The starting design was a helical minibinder of 76 residues, set against a carboxypeptidase regulatory-like domain-containing protein from an Acidobacteriota bacterium.

Target sequence: MRDDGGELDGTISSSGQQNSAPGSGSGPRAFVYCVPLPESAGQFQPLVVSEDGKFNAQMMAPGDYRILAFSVQQPNLPYRDAEAMKAYESQGQVVHLSAGQKTTVQLQSVISAE

Starting binder sequence: SSKYEYWLELAQYKFDEFVEFAKTNKDSKELRLQYYFLMNNIIQAAKLNGISKKKVKKIIKYYRKEYEKILKKEEQ

Modelled complex:
Amino acid sequence: MRDDGGELDGTISSSGQQNSAPGSGSGPRAFVYCVPLPESAGQFQPLVVSEDGKFNAQMMAPGDYRILAFSVQQPNLPYRDAEAMKAYESQGQVVHLSAGQKTTVQLQSVISAE
Amino acid sequence: SSKYEYWLELAQYKFDEFVEFAKTNKDSKELRLQYYFLMNNIIQAAKLNGISKKKVKKIIKYYRKEYEKILKKEEQ
């Protein structure tokens, strides 16, 4: 049967979003990335994060990913360099995305990147 | 409007790249991987451009059908 890819729903916990402006419509200061683990068939994917810290990805290639959130965009994240990515091995959440399945994740923190 | 038209053109451009890839790559696993990557990128671009979910679903359904046609042709 035809596969629809994997679907990921996620949120960033309130402790990971330091925004104290109630009702002002302030957006989250988080940039979320799906980073394939080194041996995985998945592909690197930036995700759009809504104002309330929610994100959703559809049609994700099945595979294992680390879902990371940063306070600043990461246009040059060295995701293909396994040694460099060891800096993040205790960060984010590791998920397995399967075709036709929805996976839910909650990120506990936002990485302050330089 | 113009954001929708921009998004449609981007989606078609990316799908055309996949079609060219499919002409020289007969590995069904590799084709499926590239198709997932393409579709996810199109969906994320729609979110960035504020395209309504209804319009996105319609376009995704269209490209899924086109993808299936390409798979049938590549079996020749």

The binder rested mainly on its second helix. Tyr35, Tyr36, Met39 and Ile43 gathered around target Met59, Phe37 lay against target Gln43, and Asn40 and Asn41 hydrogen-bonded to target Gln45. From the third helix, Arg64 and Glu68 formed salt bridges with target Asp4 and Arg2.

All structures and effects described here came from computation, and none was measured experimentally. Each round applied its edits to the baseline, the best binder found up to that point.

## Round 1: Asn40Ile/Gln44Ser

In the binder's second helix, Asn40 hydrogen-bonded to target Gln45 and the Gln58 backbone, while Gln44 touched target Leu47 and bonded to the backbone of Val48 and Asn56. Computed binding went down with the pair of edits, and the binder could no longer be placed reliably. Isoleucine has no polar group and serine has little reach, so either could have removed an anchor.

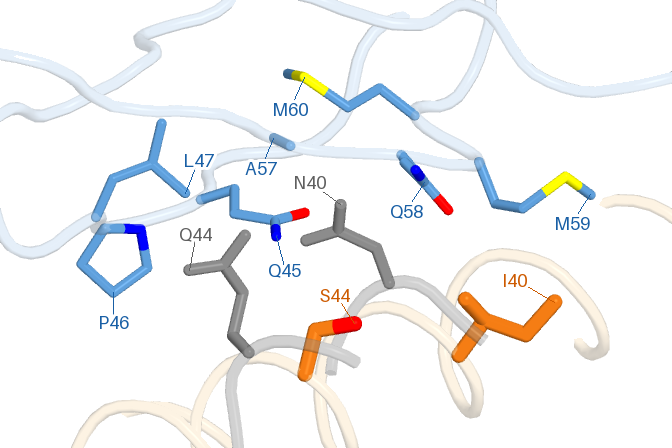
Asn40Ile/Gln44Ser near target Gln45, Leu47 and Gln58, with old side chains in gray, new ones in orange and target residues in blue. Dashes in these pictures mark polar contacts in a single prediction; the discussion ignores those that don't recur across predictions.

## Round 2: Gln34Glu/Asn40Gln

Binder Gln34 only grazed target Gln43, while Asn40 bridged target Gln45 and Gln58. The variant was a poorer predicted binder. Its position on the target was uncertain, so neither the added charge nor the longer amide could be singled out.

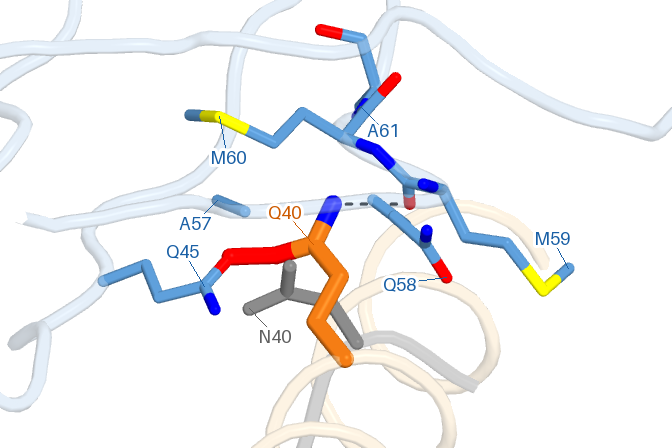
Asn40Gln near target Gln45, Gln58 and Met59.

## Round 3: Leu33Arg

Leu33, in the binder's second helix, made faint contact with target Ala41, Gln43 and Ala61. The predicted effect of arginine was negative, and no dependable binding arrangement emerged. A long, charged side chain may have been hard to accommodate beside the small, nonpolar alanines.

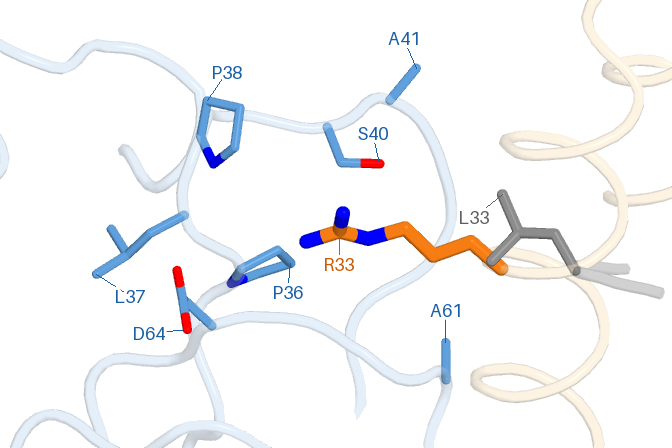
Leu33Arg near target Pro36, Ala41 and Ala61.

## Round 4: Lys29Tyr/Leu38Ala

Neither Lys29 nor Leu38 of the binder's second helix had lasting contact with the target. Computed binding went up, and the variant became the baseline.

The binder shifted. Tyr29 brushed the target from Pro36 to Ser40, Glu30 bonded to target Ser40, and Leu33 and Phe37 met target Pro36. Binder Asn40 let go of target Gln45, and Gln44 lost its bond to the target Asn56 backbone. Ala38 made no steady contact. The gain probably came from the new seating, though the edits' shares could not be separated.

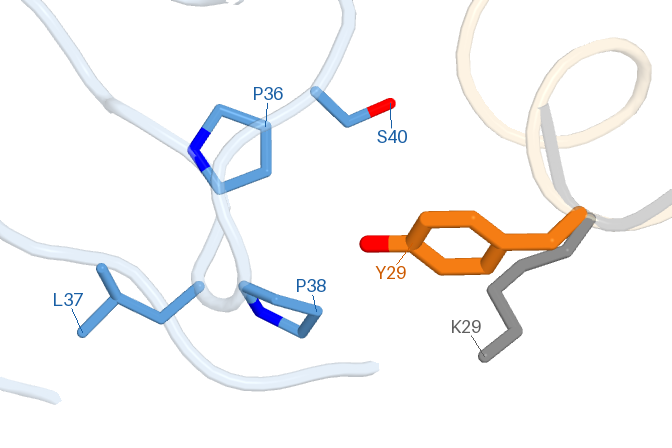
Lys29Tyr near target Pro36, Leu37, Pro38 and Ser40, with the old binder superimposed on the new pose.

## Round 5: Glu30Asp/Leu33His

Binder Glu30 hydrogen-bonded to target Ser40, and Leu33 rested on target Pro36. The variant was a better predicted binder, and both edits were carried forward.

Asp30 kept the Ser40 bond and added one to the target Ala41 backbone. His33 nestled among target Pro36, Ser40, Ala61 and Tyr65, and Tyr29 settled against Ser40. A shorter acid and a compact polar ring plausibly fitted this loop more closely, although neither was tested alone.

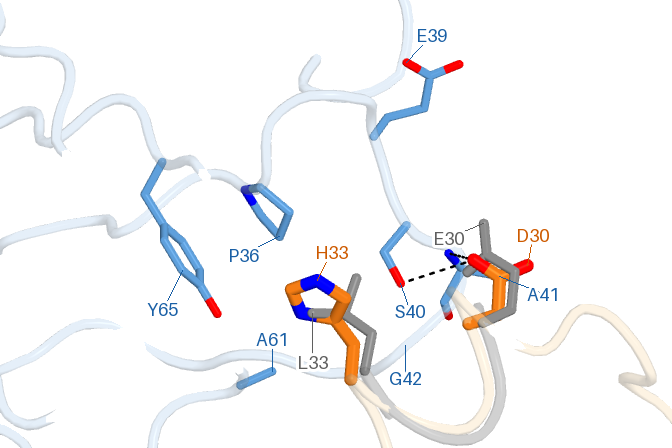
Glu30Asp/Leu33His among target Pro36, Ser40, Ala41, Ala61 and Tyr65.

## Round 6: Asn40Gln

Binder Asn40 now held only a hydrogen bond to the target Gln58 backbone. Predicted binding was stronger with glutamine, which entered the baseline.

Gln40 kept that bond and also lay against target Met59, probably helped by its extra methylene. Elsewhere, Tyr29 gained a bond to the target Leu37 backbone and His33 one to target Ser40. The same edit had been part of the losing pair in round 2, so its value may have depended on the new seating or on its partner edit.

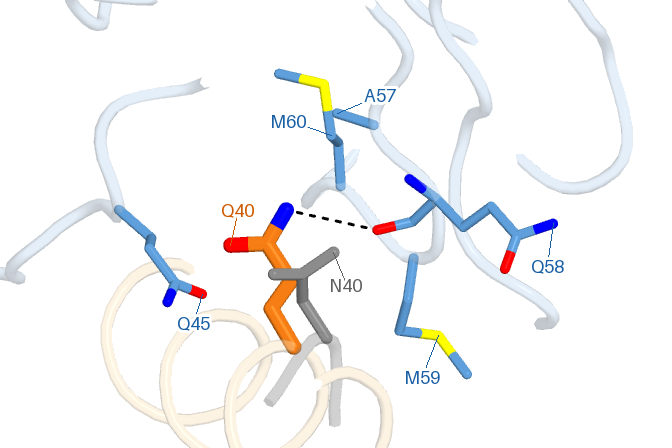
Asn40Gln beside target Gln58 and Met59.

## Round 7: Lys26Arg/Gln34Glu

Lys26 sat in a binder loop without steady target contact, while Gln34 hydrogen-bonded to both the side chain and backbone of target Gln43. Computed binding was essentially unchanged, and the baseline stood. Arg26 remained unengaged and Glu34 preserved the bonds, suggesting that an acid could stand in for the amide.

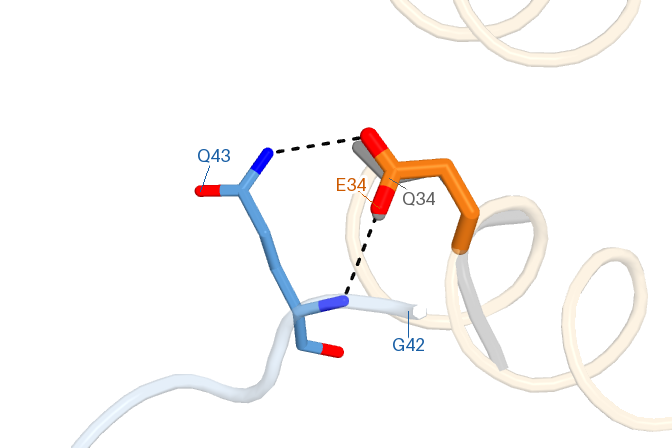
Gln34Glu beside target Gly42 and Gln43.

## Round 8: Phe37Met/Met39Gln

Binder Phe37 spread across target Gln43, Phe44 and Gln45, and Met39 leaned on target Met59. The predicted effect was strongly negative. Met37 reached only Phe44, Gln39 still touched Met59, and hydrogen bonds from binder Tyr29, His33 and Gln34 disappeared. Losing the broad ring was a likely cause, but a polar amide against methionine may also have cost something.

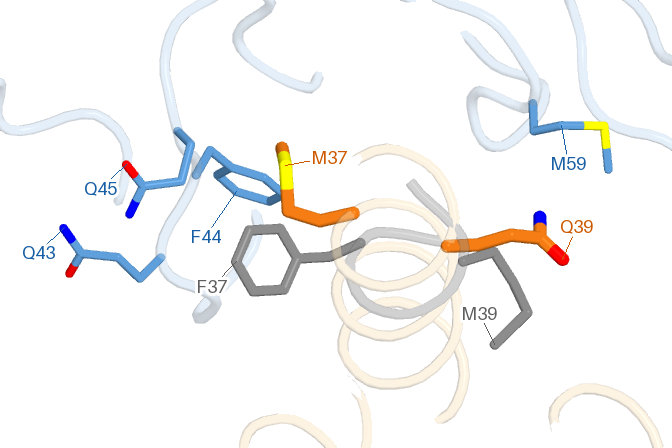
Phe37Met/Met39Gln against target Gln43, Phe44, Gln45 and Met59.

## Round 9: Tyr29Thr/His33Tyr

Binder Tyr29 lay on target Pro38 and Ser40 and bonded to the Leu37 and Pro38 backbone. His33 filled its pocket and bonded to target Ser40. Predicted binding was much weaker after the edits. Thr29 scarcely reached Ser40, and Tyr33 kept the pocket contacts without the hydrogen bond. Both changes probably loosened the hold on this target loop.

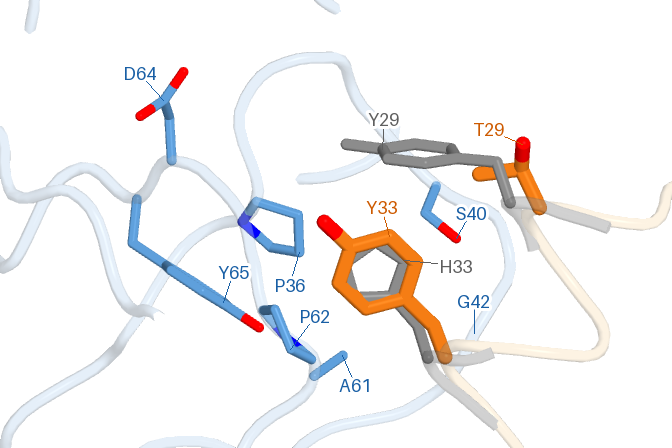
Tyr29Thr/His33Tyr near target Pro36, Ser40, Ala61 and Tyr65.

## Round 10: His33Phe/Arg64Lys

Binder His33 combined ring packing with its bond to target Ser40, whereas Arg64 in the third helix no longer had a steady partner. Computed binding went down. Phe33 touched the same residues but could not form the bond, and Gln40 lost its link to the target Gln58 backbone. Lys64 gained a salt bridge to target Asp4, apparently too little to compensate.

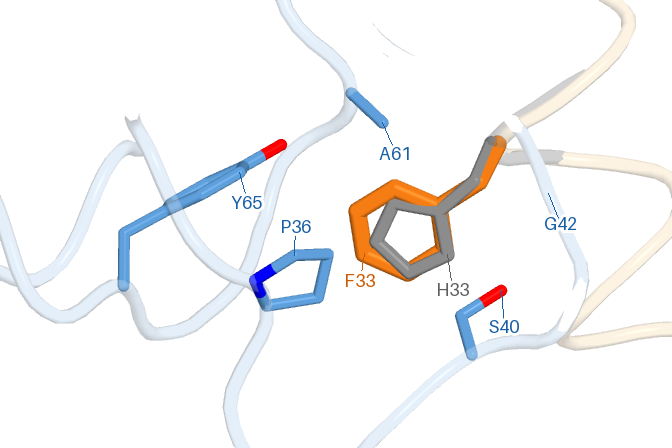
His33Phe among target Pro36, Ser40, Ala61 and Tyr65.

## Round 11: Phe21Tyr/Gln34Glu

Phe21, in the binder's first helix, covered target Ala41 and Gly42, beside the Gln43 held by binder Gln34. The predicted effect was neutral, so neither edit was kept. Tyr21 touched the loop more lightly, and Glu34 again retained its bonds. Hydrogen bonds from binder Tyr29, His33 and Gln40 dropped out at no evident cost, a caution against explaining outcomes by any one of them.

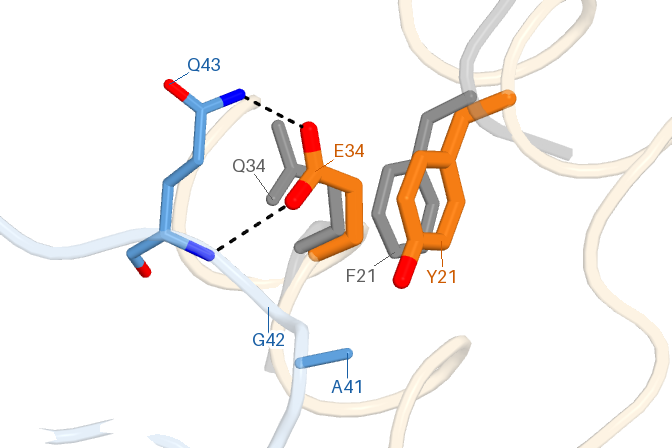
Phe21Tyr/Gln34Glu near target Ala41, Gly42 and Gln43.

## Round 12: Asn41Leu/Ile43Val

Binder Asn41 now only skimmed target Gln45, and Ile43 pressed on target Met59. Predicted binding stayed about level, leaving the baseline in place. Leu41 was just as marginal, Val43 drew back from Met59, and the same hydrogen bonds lapsed as in round 11. Both positions seemed peripheral enough to tolerate these changes.

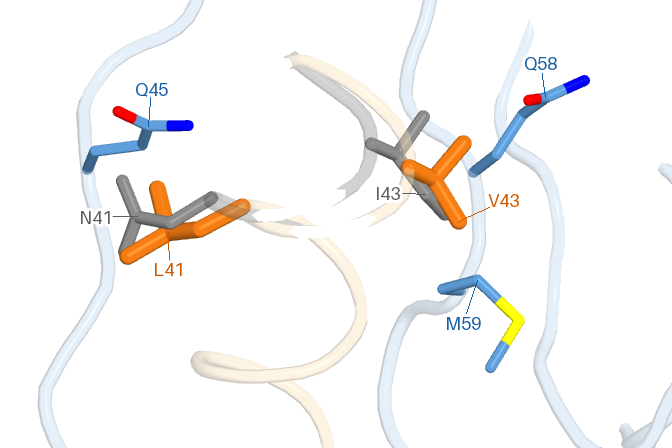
Asn41Leu/Ile43Val near target Gln45, Gln58 and Met59.

## Round 13: His33Trp/Gln44Ser

Binder His33 occupied the pocket beside target Ser40, and Gln44 now hydrogen-bonded to target Gln45. This was a far poorer predicted binder. Trp33 extended to target Phe44 but lacked the Ser40 bond, Ser44 lost steady contact, and binder Tyr36 left target Gly5. An oversized ring, a shortened polar side chain or both could have been responsible.

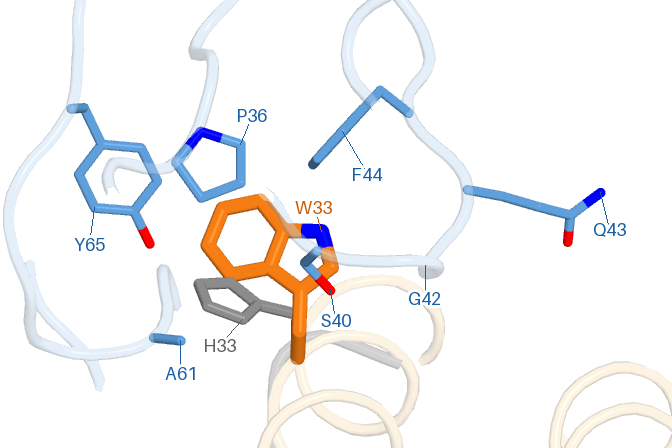
His33Trp among target Pro36, Ser40, Phe44, Ala61 and Tyr65.

## Round 14: Ile60Phe

Ile60, in the binder's third helix, just reached target Met59. Computed binding hardly moved, and isoleucine was retained. Phe60 made fuller contact with Met59, while binder Arg32 lost its bond to the target Pro62 backbone. Extra packing on an already covered methionine apparently added little.

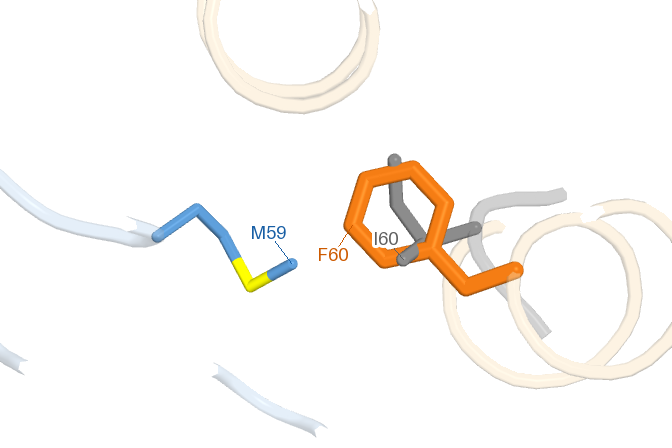
Ile60Phe beside target Met59.

## Round 15: Phe21His

Binder Phe21 lay over target Ala41 and Gly42. With histidine there, predicted binding was weaker. His21 made no steady contact, and binder Gln34 and Tyr29 lost bonds to target Gln43 and Leu37. Since tyrosine had been tolerated, the loop seemed to prefer a larger, less polar ring than histidine's.

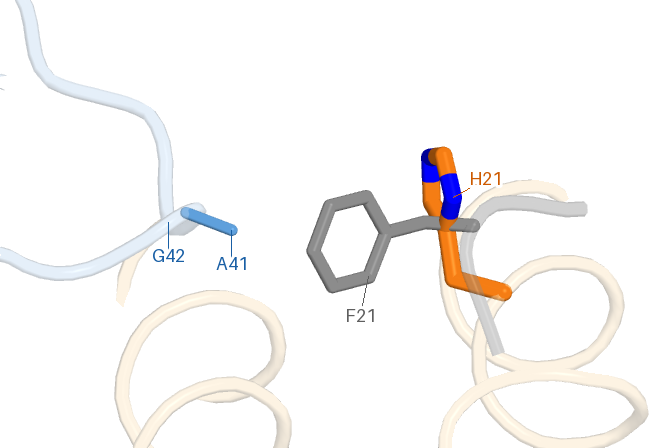
Phe21His near target Ala41 and Gly42.

## Round 16: Phe37Tyr

The ring of binder Phe37 spanned target Gln43, Phe44 and Gln45. Adding a hydroxyl had no appreciable predicted effect, and the baseline was kept. Tyr37 covered the same stretch, although bonds from binder Tyr29 and His33 lapsed. The flat aromatic face was probably what mattered.

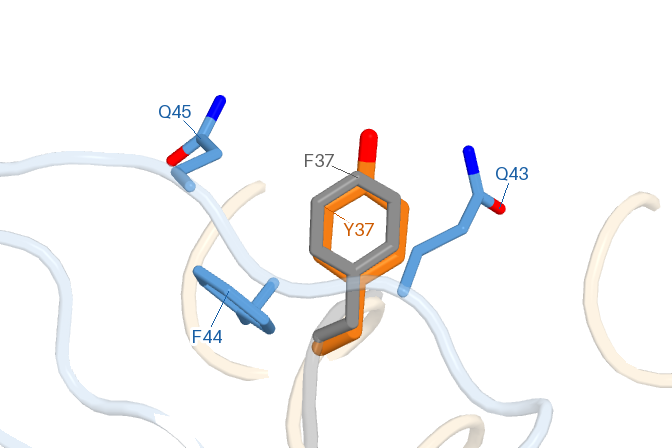
Phe37Tyr against target Gln43, Phe44 and Gln45.

## Round 17: Gln34Met/Tyr36Arg

Binder Gln34 bonded to target Gln43, while Tyr36 touched target Gly5 and the run from Met59 to Pro62. Computed binding went down sharply. Met34 touched Gly42 and Gln43 without hydrogen bonding, and Arg36 lost Gly5 and Pro62. Other contacts rearranged, with both gains and losses. Each edit plausibly mismatched its site, one removing a polar partner and the other putting charge on a nonpolar patch.

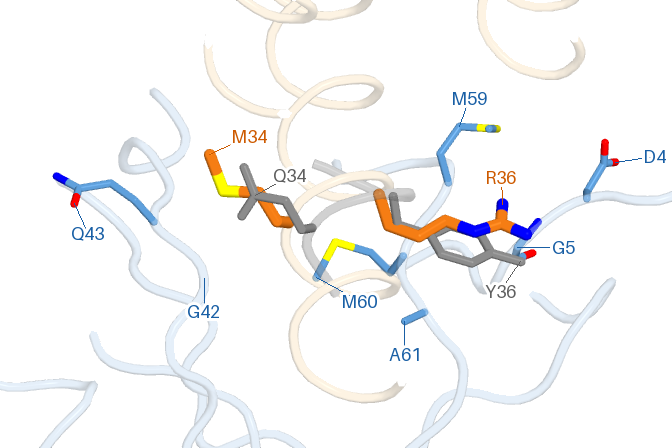
Gln34Met/Tyr36Arg near target Gly5, Gln43, Met59 and Ala61.

## Round 18: Arg32Val/Lys47Leu

Binder Arg32 lay on target Ala61 and bonded to the Pro62 backbone, while Lys47 grazed target Gln58. The variant was neither a better nor a poorer predicted binder and was not adopted. Val32 kept only a light touch on Ala61, and Leu47 had no steady contact, suggesting that the original contacts contributed little.

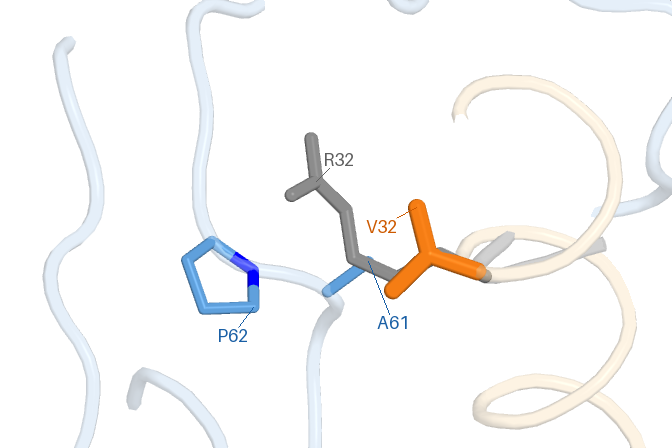
Arg32Val near target Ala61 and Pro62.

## The resulting design

The best design was the baseline from round 6, carrying Lys29Tyr/Glu30Asp/Leu33His/Leu38Ala/Asn40Gln. It was a far better predicted binder than the start, with a confidently modelled interface.

Final binder sequence: SSKYEYWLELAQYKFDEFVEFAKTNKDSYDLRHQYYFAMQNIIQAAKLNGISKKKVKKIIKYYRKEYEKILKKEEQ

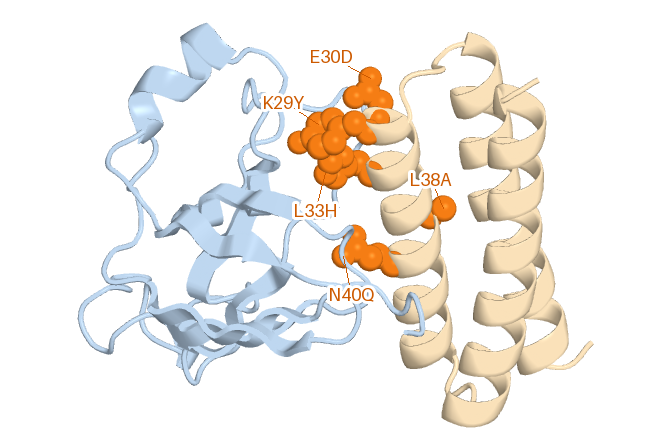
The whole final complex, with the target in pale blue, the binder in pale orange and side chains that differ from the start as orange spheres.

The predictions favored a binder whose second helix held both the target's Pro36–Gln45 stretch and its Gln58–Pro62 stretch. Along the first, the preferred binder residues were tyrosine at 29 for packing and backbone bonds, a short acid at 30 beside Ser40 and Ala41, and a compact polar histidine at 33. Position 34 accepted glutamine or glutamate as a partner for target Gln43, while 21 and 37 suited phenylalanine or tyrosine. Along the second, the predictions favored tyrosine at 36, methionine at 39 against target Met59, and glutamine at 40 to reach both Met59 and the Gln58 backbone. Binder Gln44 added a bond to target Gln45, and positions 26, 32, 41, 43, 47 and 60 tolerated the changes tried.

Single edits argued against histidine at 21 and, in the starting arrangement, arginine at 33. Paired edits, where blame was less certain, argued against bulkier rings at 33, replacing the aromatics at 29, 36 or 37, methionine at 34, glutamine at 39 and serine at 44.